Interviewer: The target is a nuclear transport factor 2 family protein from Gammaproteobacteria: MSDEAKIRKIMELYTIGTYEGDANKLHQSFHPKAVMNGYLMGELMIATPDPFIEEMCKAPIKNATTDYKGEITYIDIAGKVATVILKEIGFPGGLSFTNYFHLIDDGSGWKIISKAFNSTP

The starting design is a 94-residue minibinder: SREEEILRALERFIDKATNPRAREELAAFEWLVQMVFRAKRRSGGSSRARRENLAELIRRNGAEAAERLREVFSDEERRAFRRLLADVAEEVMR

Predicted complex (target, then binder):
Amino acid sequence: MSDEAKIRKIMELYTIGTYEGDANKLHQSFHPKAVMNGYLMGELMIATPDPFIEEMCKAPIKNATTDYKGEITYIDIAGKVATVILKEIGFPGGLSFTNYFHLIDDGSGWKIISKAFNSTP
Amino acid sequence: SREEEILRALERFIDKATNPRAREELAAFEWLVQMVFRAKRRSGGSSRARRENLAELIRRNGAEAAERLREVFSDEERRAFRRLLADVAEEVMR
């Protein structure tokens, strides 16, 4: 399996895990030392994946809508690091997100090491 | 906390709803409220303009949900939902 195919599988764990509120899939997509920073409705968030995973599990998107969709609009691989841009739409409240991911293969497989995001609104 | 009290009240409201469409609409609203509270908590001291924007997002989405559920809400449910909307908006502005 190519590195691109492996990275796309990680992004699948992320999007399916987010939609279903599946902590196992979300944890599998993130590196244990990953960071997750960005702007949520204009408010700065400097954090890690754990609070995000907890909130998605408490209030799964699948219980609120079937409109959620993630689309990779950019992928670039340089050796054992990669960048992915993922656009997410169809959240409740008309929210959408642009996510700038960095992934790394530290020898244990590809994982998300950083997510920088911005919501609209 | 007040946020937890509001979310718990909303969850009880959802649990009592027997109409599947009402449960879906209320779950979508609950999801949004949870995200707005998270945004507010992270800011700590958000500007007044930002708090007003968050409160307006809640009011608009709450009003839209209430309108979509107009024929399935009892008068009691409609009044209770309006109270929840006011509670959320008030807490966002604090």
């Amino acid at each position: 399996m190519s590195d691109e195919a492996k990275i796309r599988k990680i992004m699948e764990l992320y999007t399916i895990g987010t939609y279903e509120g599946d902590a196992n899939k979300l944890h599998q997509s993130f590196h244990p030392k990953a960071v997750m920073n960005g702007y949520l409705m204009g408010e700065l968030m400097i954090a890690t994946p754990d609070p995000f995973i907890e909130e998605m599990c408490k209030a799964p998107i699948k219980n609120a809508t079937t409109d959620y969709k993630g689309e990779i609009t950019y992928i670039d691989i340089a050796g054992k690091v990669a960048t992915v841009i993922l656009k997410e739409i169809g959240f409740p409240g008309g929210l959408s997100f642009t996510n700038y991911f960095h992934l790394i293969d530290d020898g244990s497989g590809w994982k998300i090491i950083s997510k920088a995001f911005n919501s609209t609104p | 906390s007040r946020e937890e009290e509001i979310l718990r009240a909303l969850e009880r409201f959802i649990d009592k709803a027997t109409n599947p469409r009402a449960r879906e609409e209320l779950a979508a609203f609950e999801w949004l409220v949870q995200m707005v509270f998270r945004a507010k908590r992270r800011s700590g001291g958000s500007s007044r303009a930002r708090r007003e924007n968050l409160a307006e997002l809640i009011r608009r989405n709450g009003a839209e949900a209430a309108e979509r559920l107009r024929e399935v809400f009892s008068d009691e449910e409609r009044r209770a939902f309006r109270r929840l909307l006011a509670d959320v908006a008030e807490e966002v502005m604090r």

Where do they meet?

Designer: The binder's second helix lies across target L40, M41, M45 and M56, with the acidic E43 and E55 alongside. Binder W31 nestles among target M56, A59, I61, F91, P92 and L95, while helix 3 reaches target M41 and E43. All structures and outcomes here are computed from modelled interfaces, not measured.

Interviewer: Binder A28, in helix 2, rests against target P92. Following A28D, how does binding compare?

Designer: It is predicted to be far worse, so the start remains the working design. No reliable pose emerges, though a charge beside a nonpolar proline could be costly.

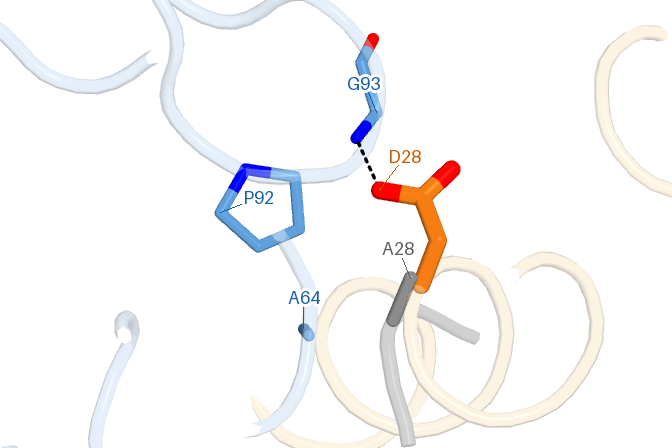
A28D near target A64, P92 and G93, with the old side chain gray, the new one orange and target residues blue. Dashes in these pictures mark polar contacts in a single prediction; the text goes by what most predictions agree on, which may be fewer bonds.

Interviewer: Binder Q34 grazes target E55, K58 and A59. True or false: Q34R binds less well.

Designer: False; predicted binding is far better, and this becomes the working design. R34 forms a salt bridge with target E55 and lies against K58. The bridge probably outweighs repulsion from that lysine.

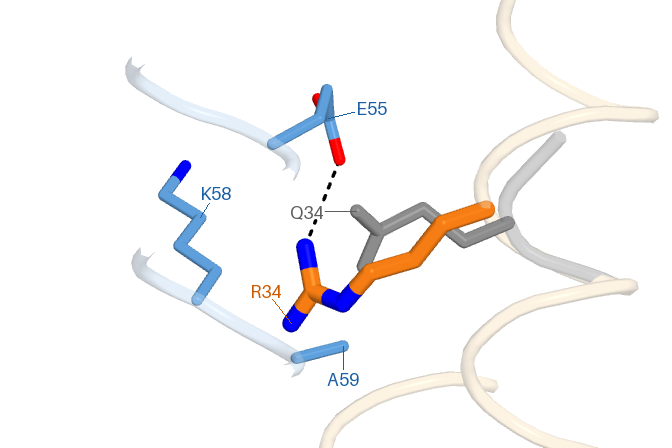
Q34R with target E55, K58 and A59.

Interviewer: Binder M35 contacts target E55 and M56. What does M35L do to complex formation?

Designer: It is predicted to be disfavoured, so M35 stays. Leucine meets target L40 and M41 instead, and binder W31 loses target L95. The flexible, unbranched methionine may fit better.

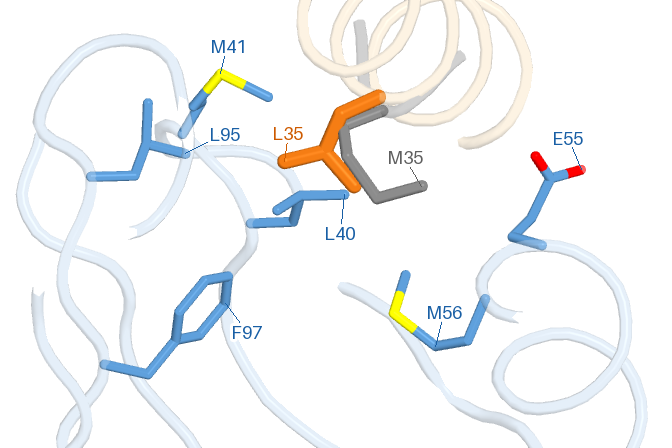
M35L with target L40, M41, E55 and M56.

Interviewer: Binder R38 now only brushes target L40, M45, P51, F52 and E55. Would R38L hurt the grip?

Designer: No, it is expected to improve it, and the swap is kept. Leucine settles against target L40 and M45, which probably suit a nonpolar partner. Binder R41 also regains a salt bridge with target E55.

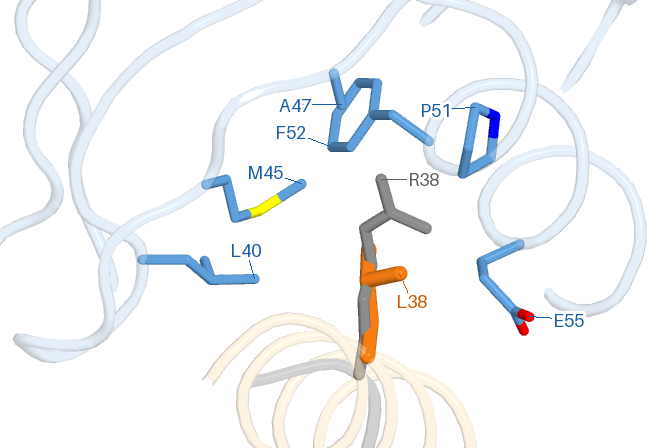
R38L with target L40, M45, P51, F52 and E55.

Interviewer: Binder E30 touches target A59, binder A39 meets target L40 and E43, and the binder's loop residue S46 hydrogen-bonds to that E43. Any penalty from combining E30S, A39L and S46A?

Designer: Yes, a large predicted penalty, so none is kept. S30 and A46 make no lasting contact, while L39 adds target M45. The lost hydrogen bond or crowding by leucine could matter, but no single swap can be blamed.

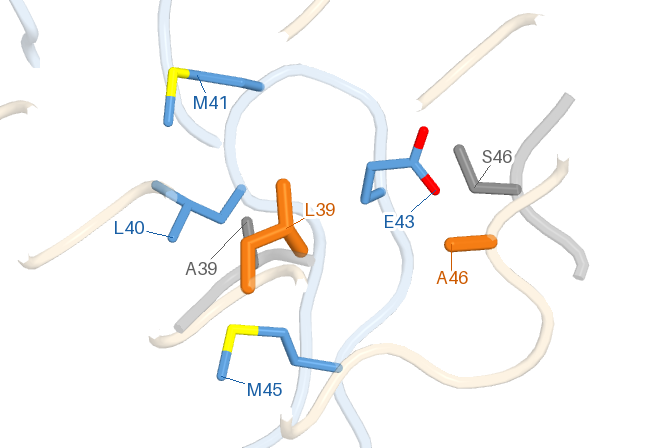
A39L and S46A with target L40, M41, E43 and M45.

Interviewer: Binder V36 leans on target M41. Would V36Y raise or lower binding?

Designer: Lower it, by the prediction, so valine stays. Tyrosine still touches M41. Its bulk may be awkward, but the contacts don't explain the loss.

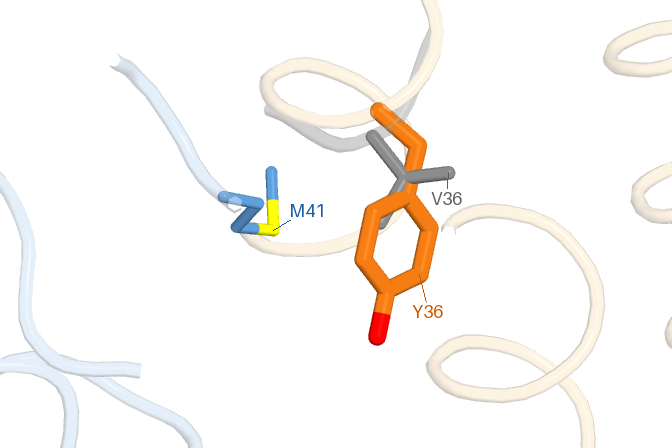
V36Y with target M41.

Interviewer: Binder R42 touches target M45. In helix 3, L57 touches target M41, and V72 has no stable contact. Following R42E, L57I and V72I together, how does binding compare?

Designer: It is predicted to be better, and all three enter the working design. E42 meets target M45 and P51, I57 keeps target M41, and I72 still has no partner. Binder L38 gains target P51 and E55, and binder N53 hydrogen-bonds to the target M41 backbone. The fit may be closer overall, but the credit can't be divided.

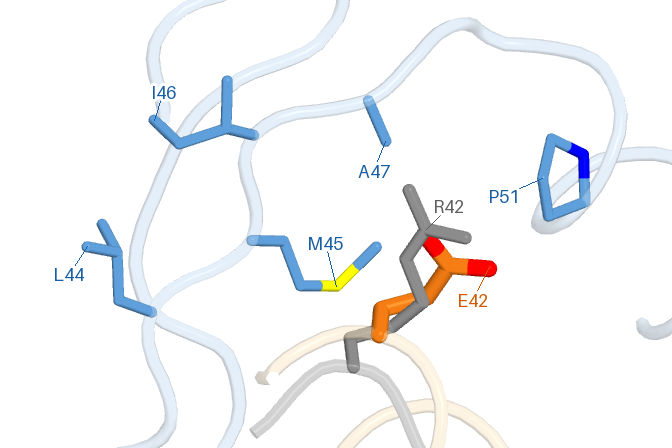
R42E with target M45, A47 and P51.

Interviewer: Binder A28 now sits against target A64 and P92. True or false: A28G binds less well than the working design.

Designer: False; modelled binding is about the same, and alanine stays. Glycine only skims those residues, suggesting that the methyl group contributes little.

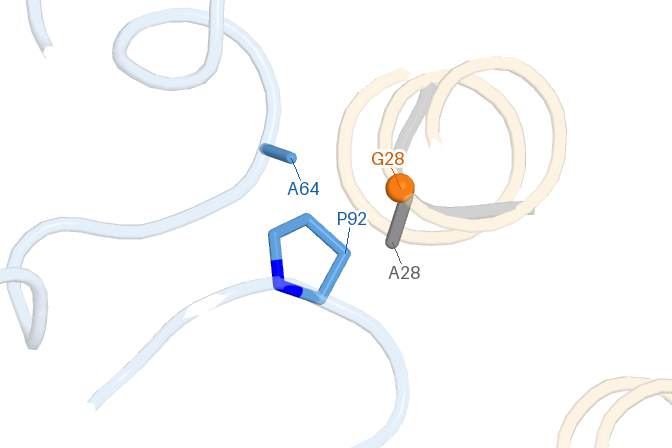
A28G with target A64 and P92.

Interviewer: Binder A55, in helix 3, has no lasting target contact. What is the prediction for A55V?

Designer: Complex formation is predicted to be essentially unaffected, so the swap is dropped. Valine also finds no partner, which probably explains it.

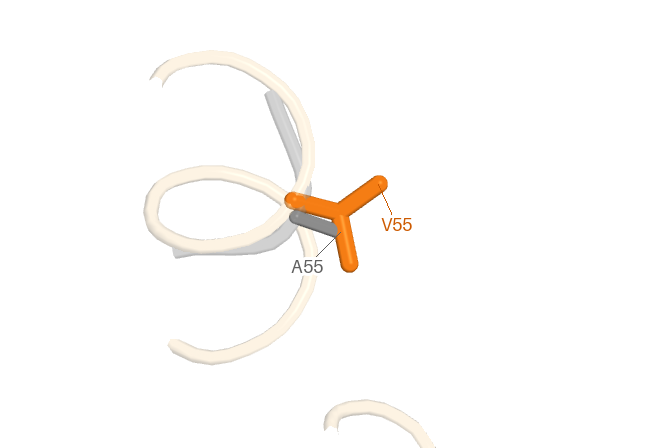
A55V, with no target residue near enough to draw.

Interviewer: Binder A27 rests on target N63 and A64. Would the A27H variant hurt the grip?

Designer: No, binding is expected to hold steady, and the working design stands. Histidine touches the same pair, so its ring apparently fits without adding much.

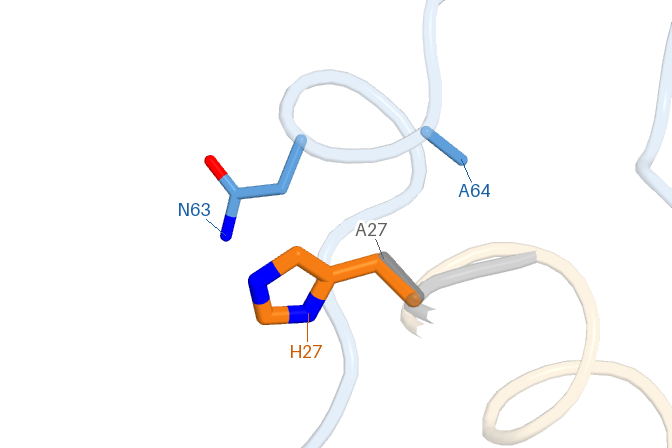
A27H with target N63 and A64.

Interviewer: Binder K40, in helix 2, makes no consistent target contact. Any penalty from K40I?

Designer: None predicted, and no bonus either, so lysine stays. Isoleucine likewise doesn't engage the target, presumably leaving little to gain or lose.

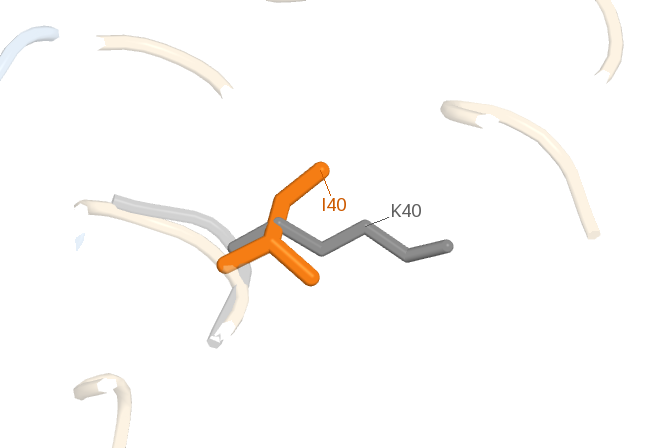
K40I, with no target residue near enough to draw.

Interviewer: Binder E24, early in helix 2, touches target A64. Would E24K raise or lower binding?

Designer: Neither; predicted binding is about level, and E24 remains. Lysine keeps the same contact, so the sign of the charge seems unimportant here.

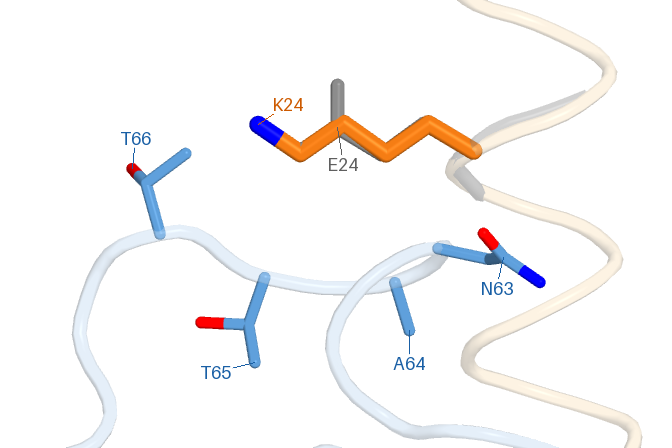
E24K with target N63, A64, T65 and T66.

Interviewer: Back at binder A27, against target N63 and A64, how does A27S compare with the working design?

Designer: It is predicted to bind comparably and isn't adopted. Serine holds both contacts, as histidine does, which suggests a tolerant position.

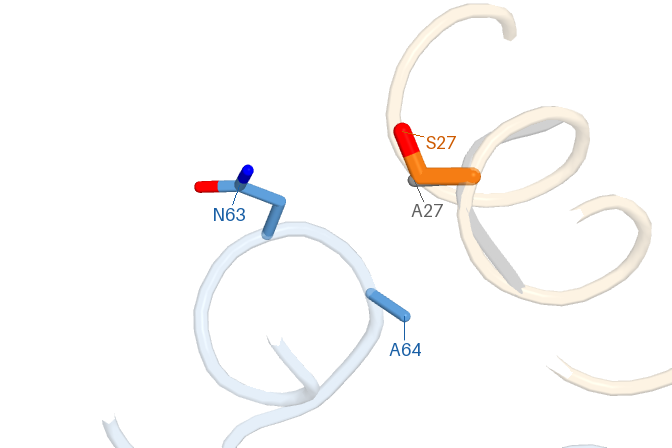
A27S with target N63 and A64.

Interviewer: Binder R51, in helix 3, just grazes target E43. True or false: R51P weakens binding.

Designer: False; it binds about as well in the model, and arginine stays. Proline also grazes E43. Binder R50 trades its salt bridge to E43 for a backbone hydrogen bond, and binder N53 loses its bond to target M41 while binder L54 gains contact there. These shifts may offset one another.

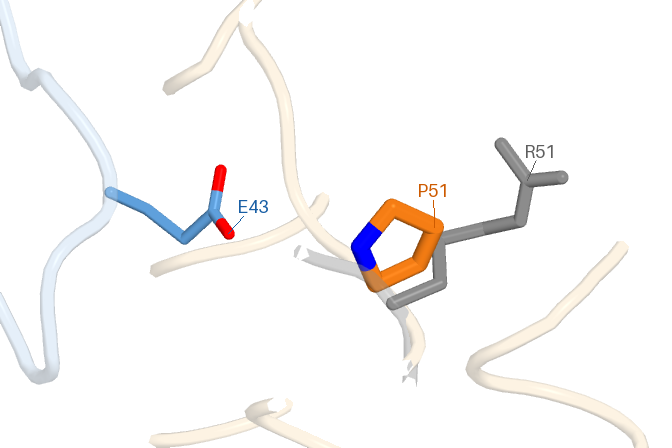
R51P with target E43.

Interviewer: Binder A28 still contacts target A64 and P92. What does A28Y do to complex formation?

Designer: It is predicted to be disfavoured, so alanine remains. Tyrosine keeps both contacts, reaches target G93 and hydrogen-bonds to its backbone, yet fares worse. With glycine tolerated and aspartate far worse, this spot seems to want something small and uncharged.

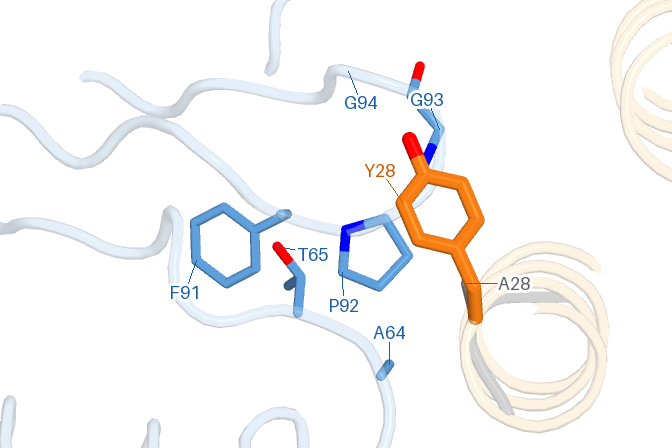
A28Y with target A64, P92 and G93.

Interviewer: Binder N53 hydrogen-bonds to the target M41 backbone. Would N53F hurt the grip?

Designer: No, computed binding holds steady, and N53 is retained. Phenylalanine lies against M41, as does binder L54, while binder R50 loses its salt bridge to target E43. Nonpolar contact may compensate for the lost polar bonds.

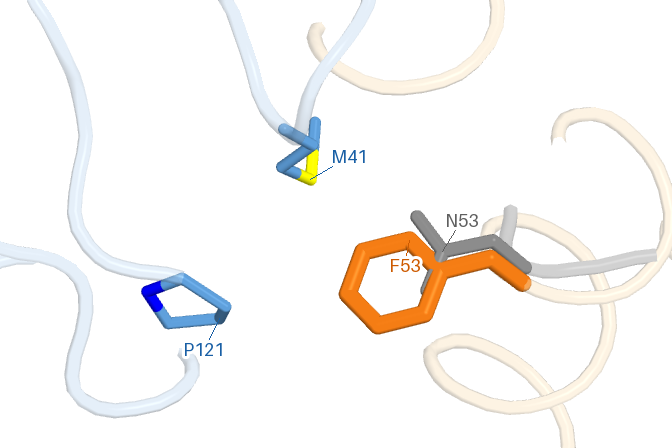
N53F with target M41 and P121.

Interviewer: Binder E24 sits against target A64. Any penalty from E24L?

Designer: No penalty is predicted, nor any gain, so glutamate stays. Leucine touches A64 too. Acidic, basic and nonpolar side chains all serve, probably because this position is peripheral.

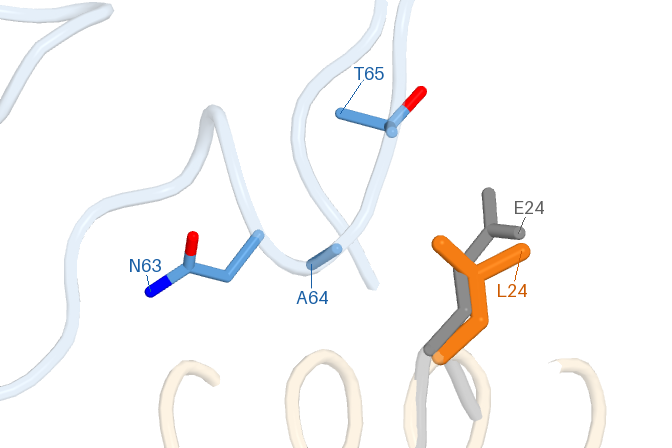
E24L with target N63, A64 and T65.

Interviewer: Binder E42 lies against target M45 and P51. Would E42L raise or lower binding?

Designer: Neither; binding is expected to stay about the same, and E42 remains. Leucine keeps both contacts, so the earlier three-swap gain probably doesn't depend on a negative charge here.

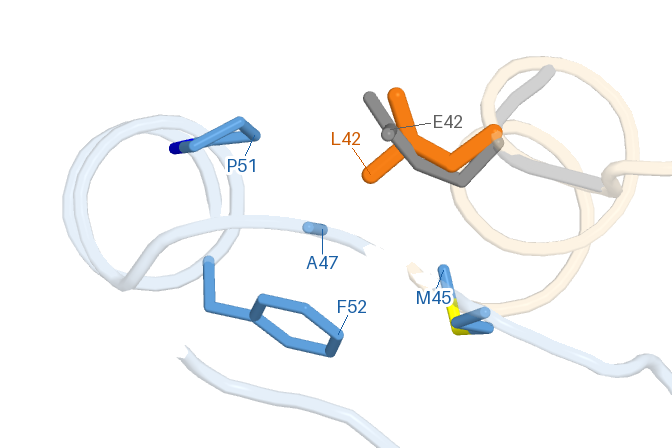
E42L with target M45, A47, P51 and F52.

Interviewer: Which design comes out best overall?

Designer: The one carrying Q34R, R38L, R42E, L57I and V72I. It is predicted to bind far better than the start, with a confidently modelled interface: SREEEILRALERFIDKATNPRAREELAAFEWLVRMVFLAKRESGGSSRARRENLAEIIRRNGAEAAERLREIFSDEERRAFRRLLADVAEEVMR

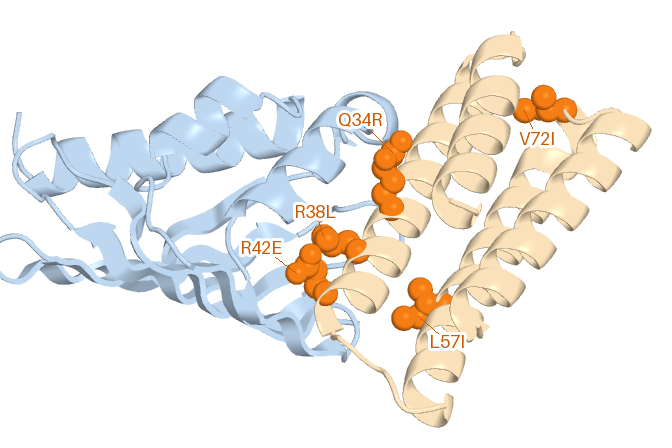
The final complex, with the target pale blue, the binder pale orange and side chains that differ from the start as orange spheres.

Interviewer: What does this target want from a binder?

Designer: The predictions favour a helix that covers the nonpolar surface and offers positive charge to target E55. The clearest gains are arginine at binder position 34, which joins R41 in pairing with that glutamate, and leucine at 38, against target L40, M45, P51 and F52. Binder W31 looks like an anchor, though no variant tests it. Binder S46 and R50 engage target E43, while binder N53 and I57 meet target M41.

On the binder, the predictions also favour a small, uncharged residue at 28, methionine over leucine at 35, and valine over tyrosine at 36. They argue against combining E30S, A39L and S46A. Positions 24, 27, 40, 42, 51, 53 and 55 tolerate the single swaps tried, without predicted gain. Above all, the predictions warn against aspartate at 28, and even a new hydrogen bond doesn't make tyrosine worthwhile there.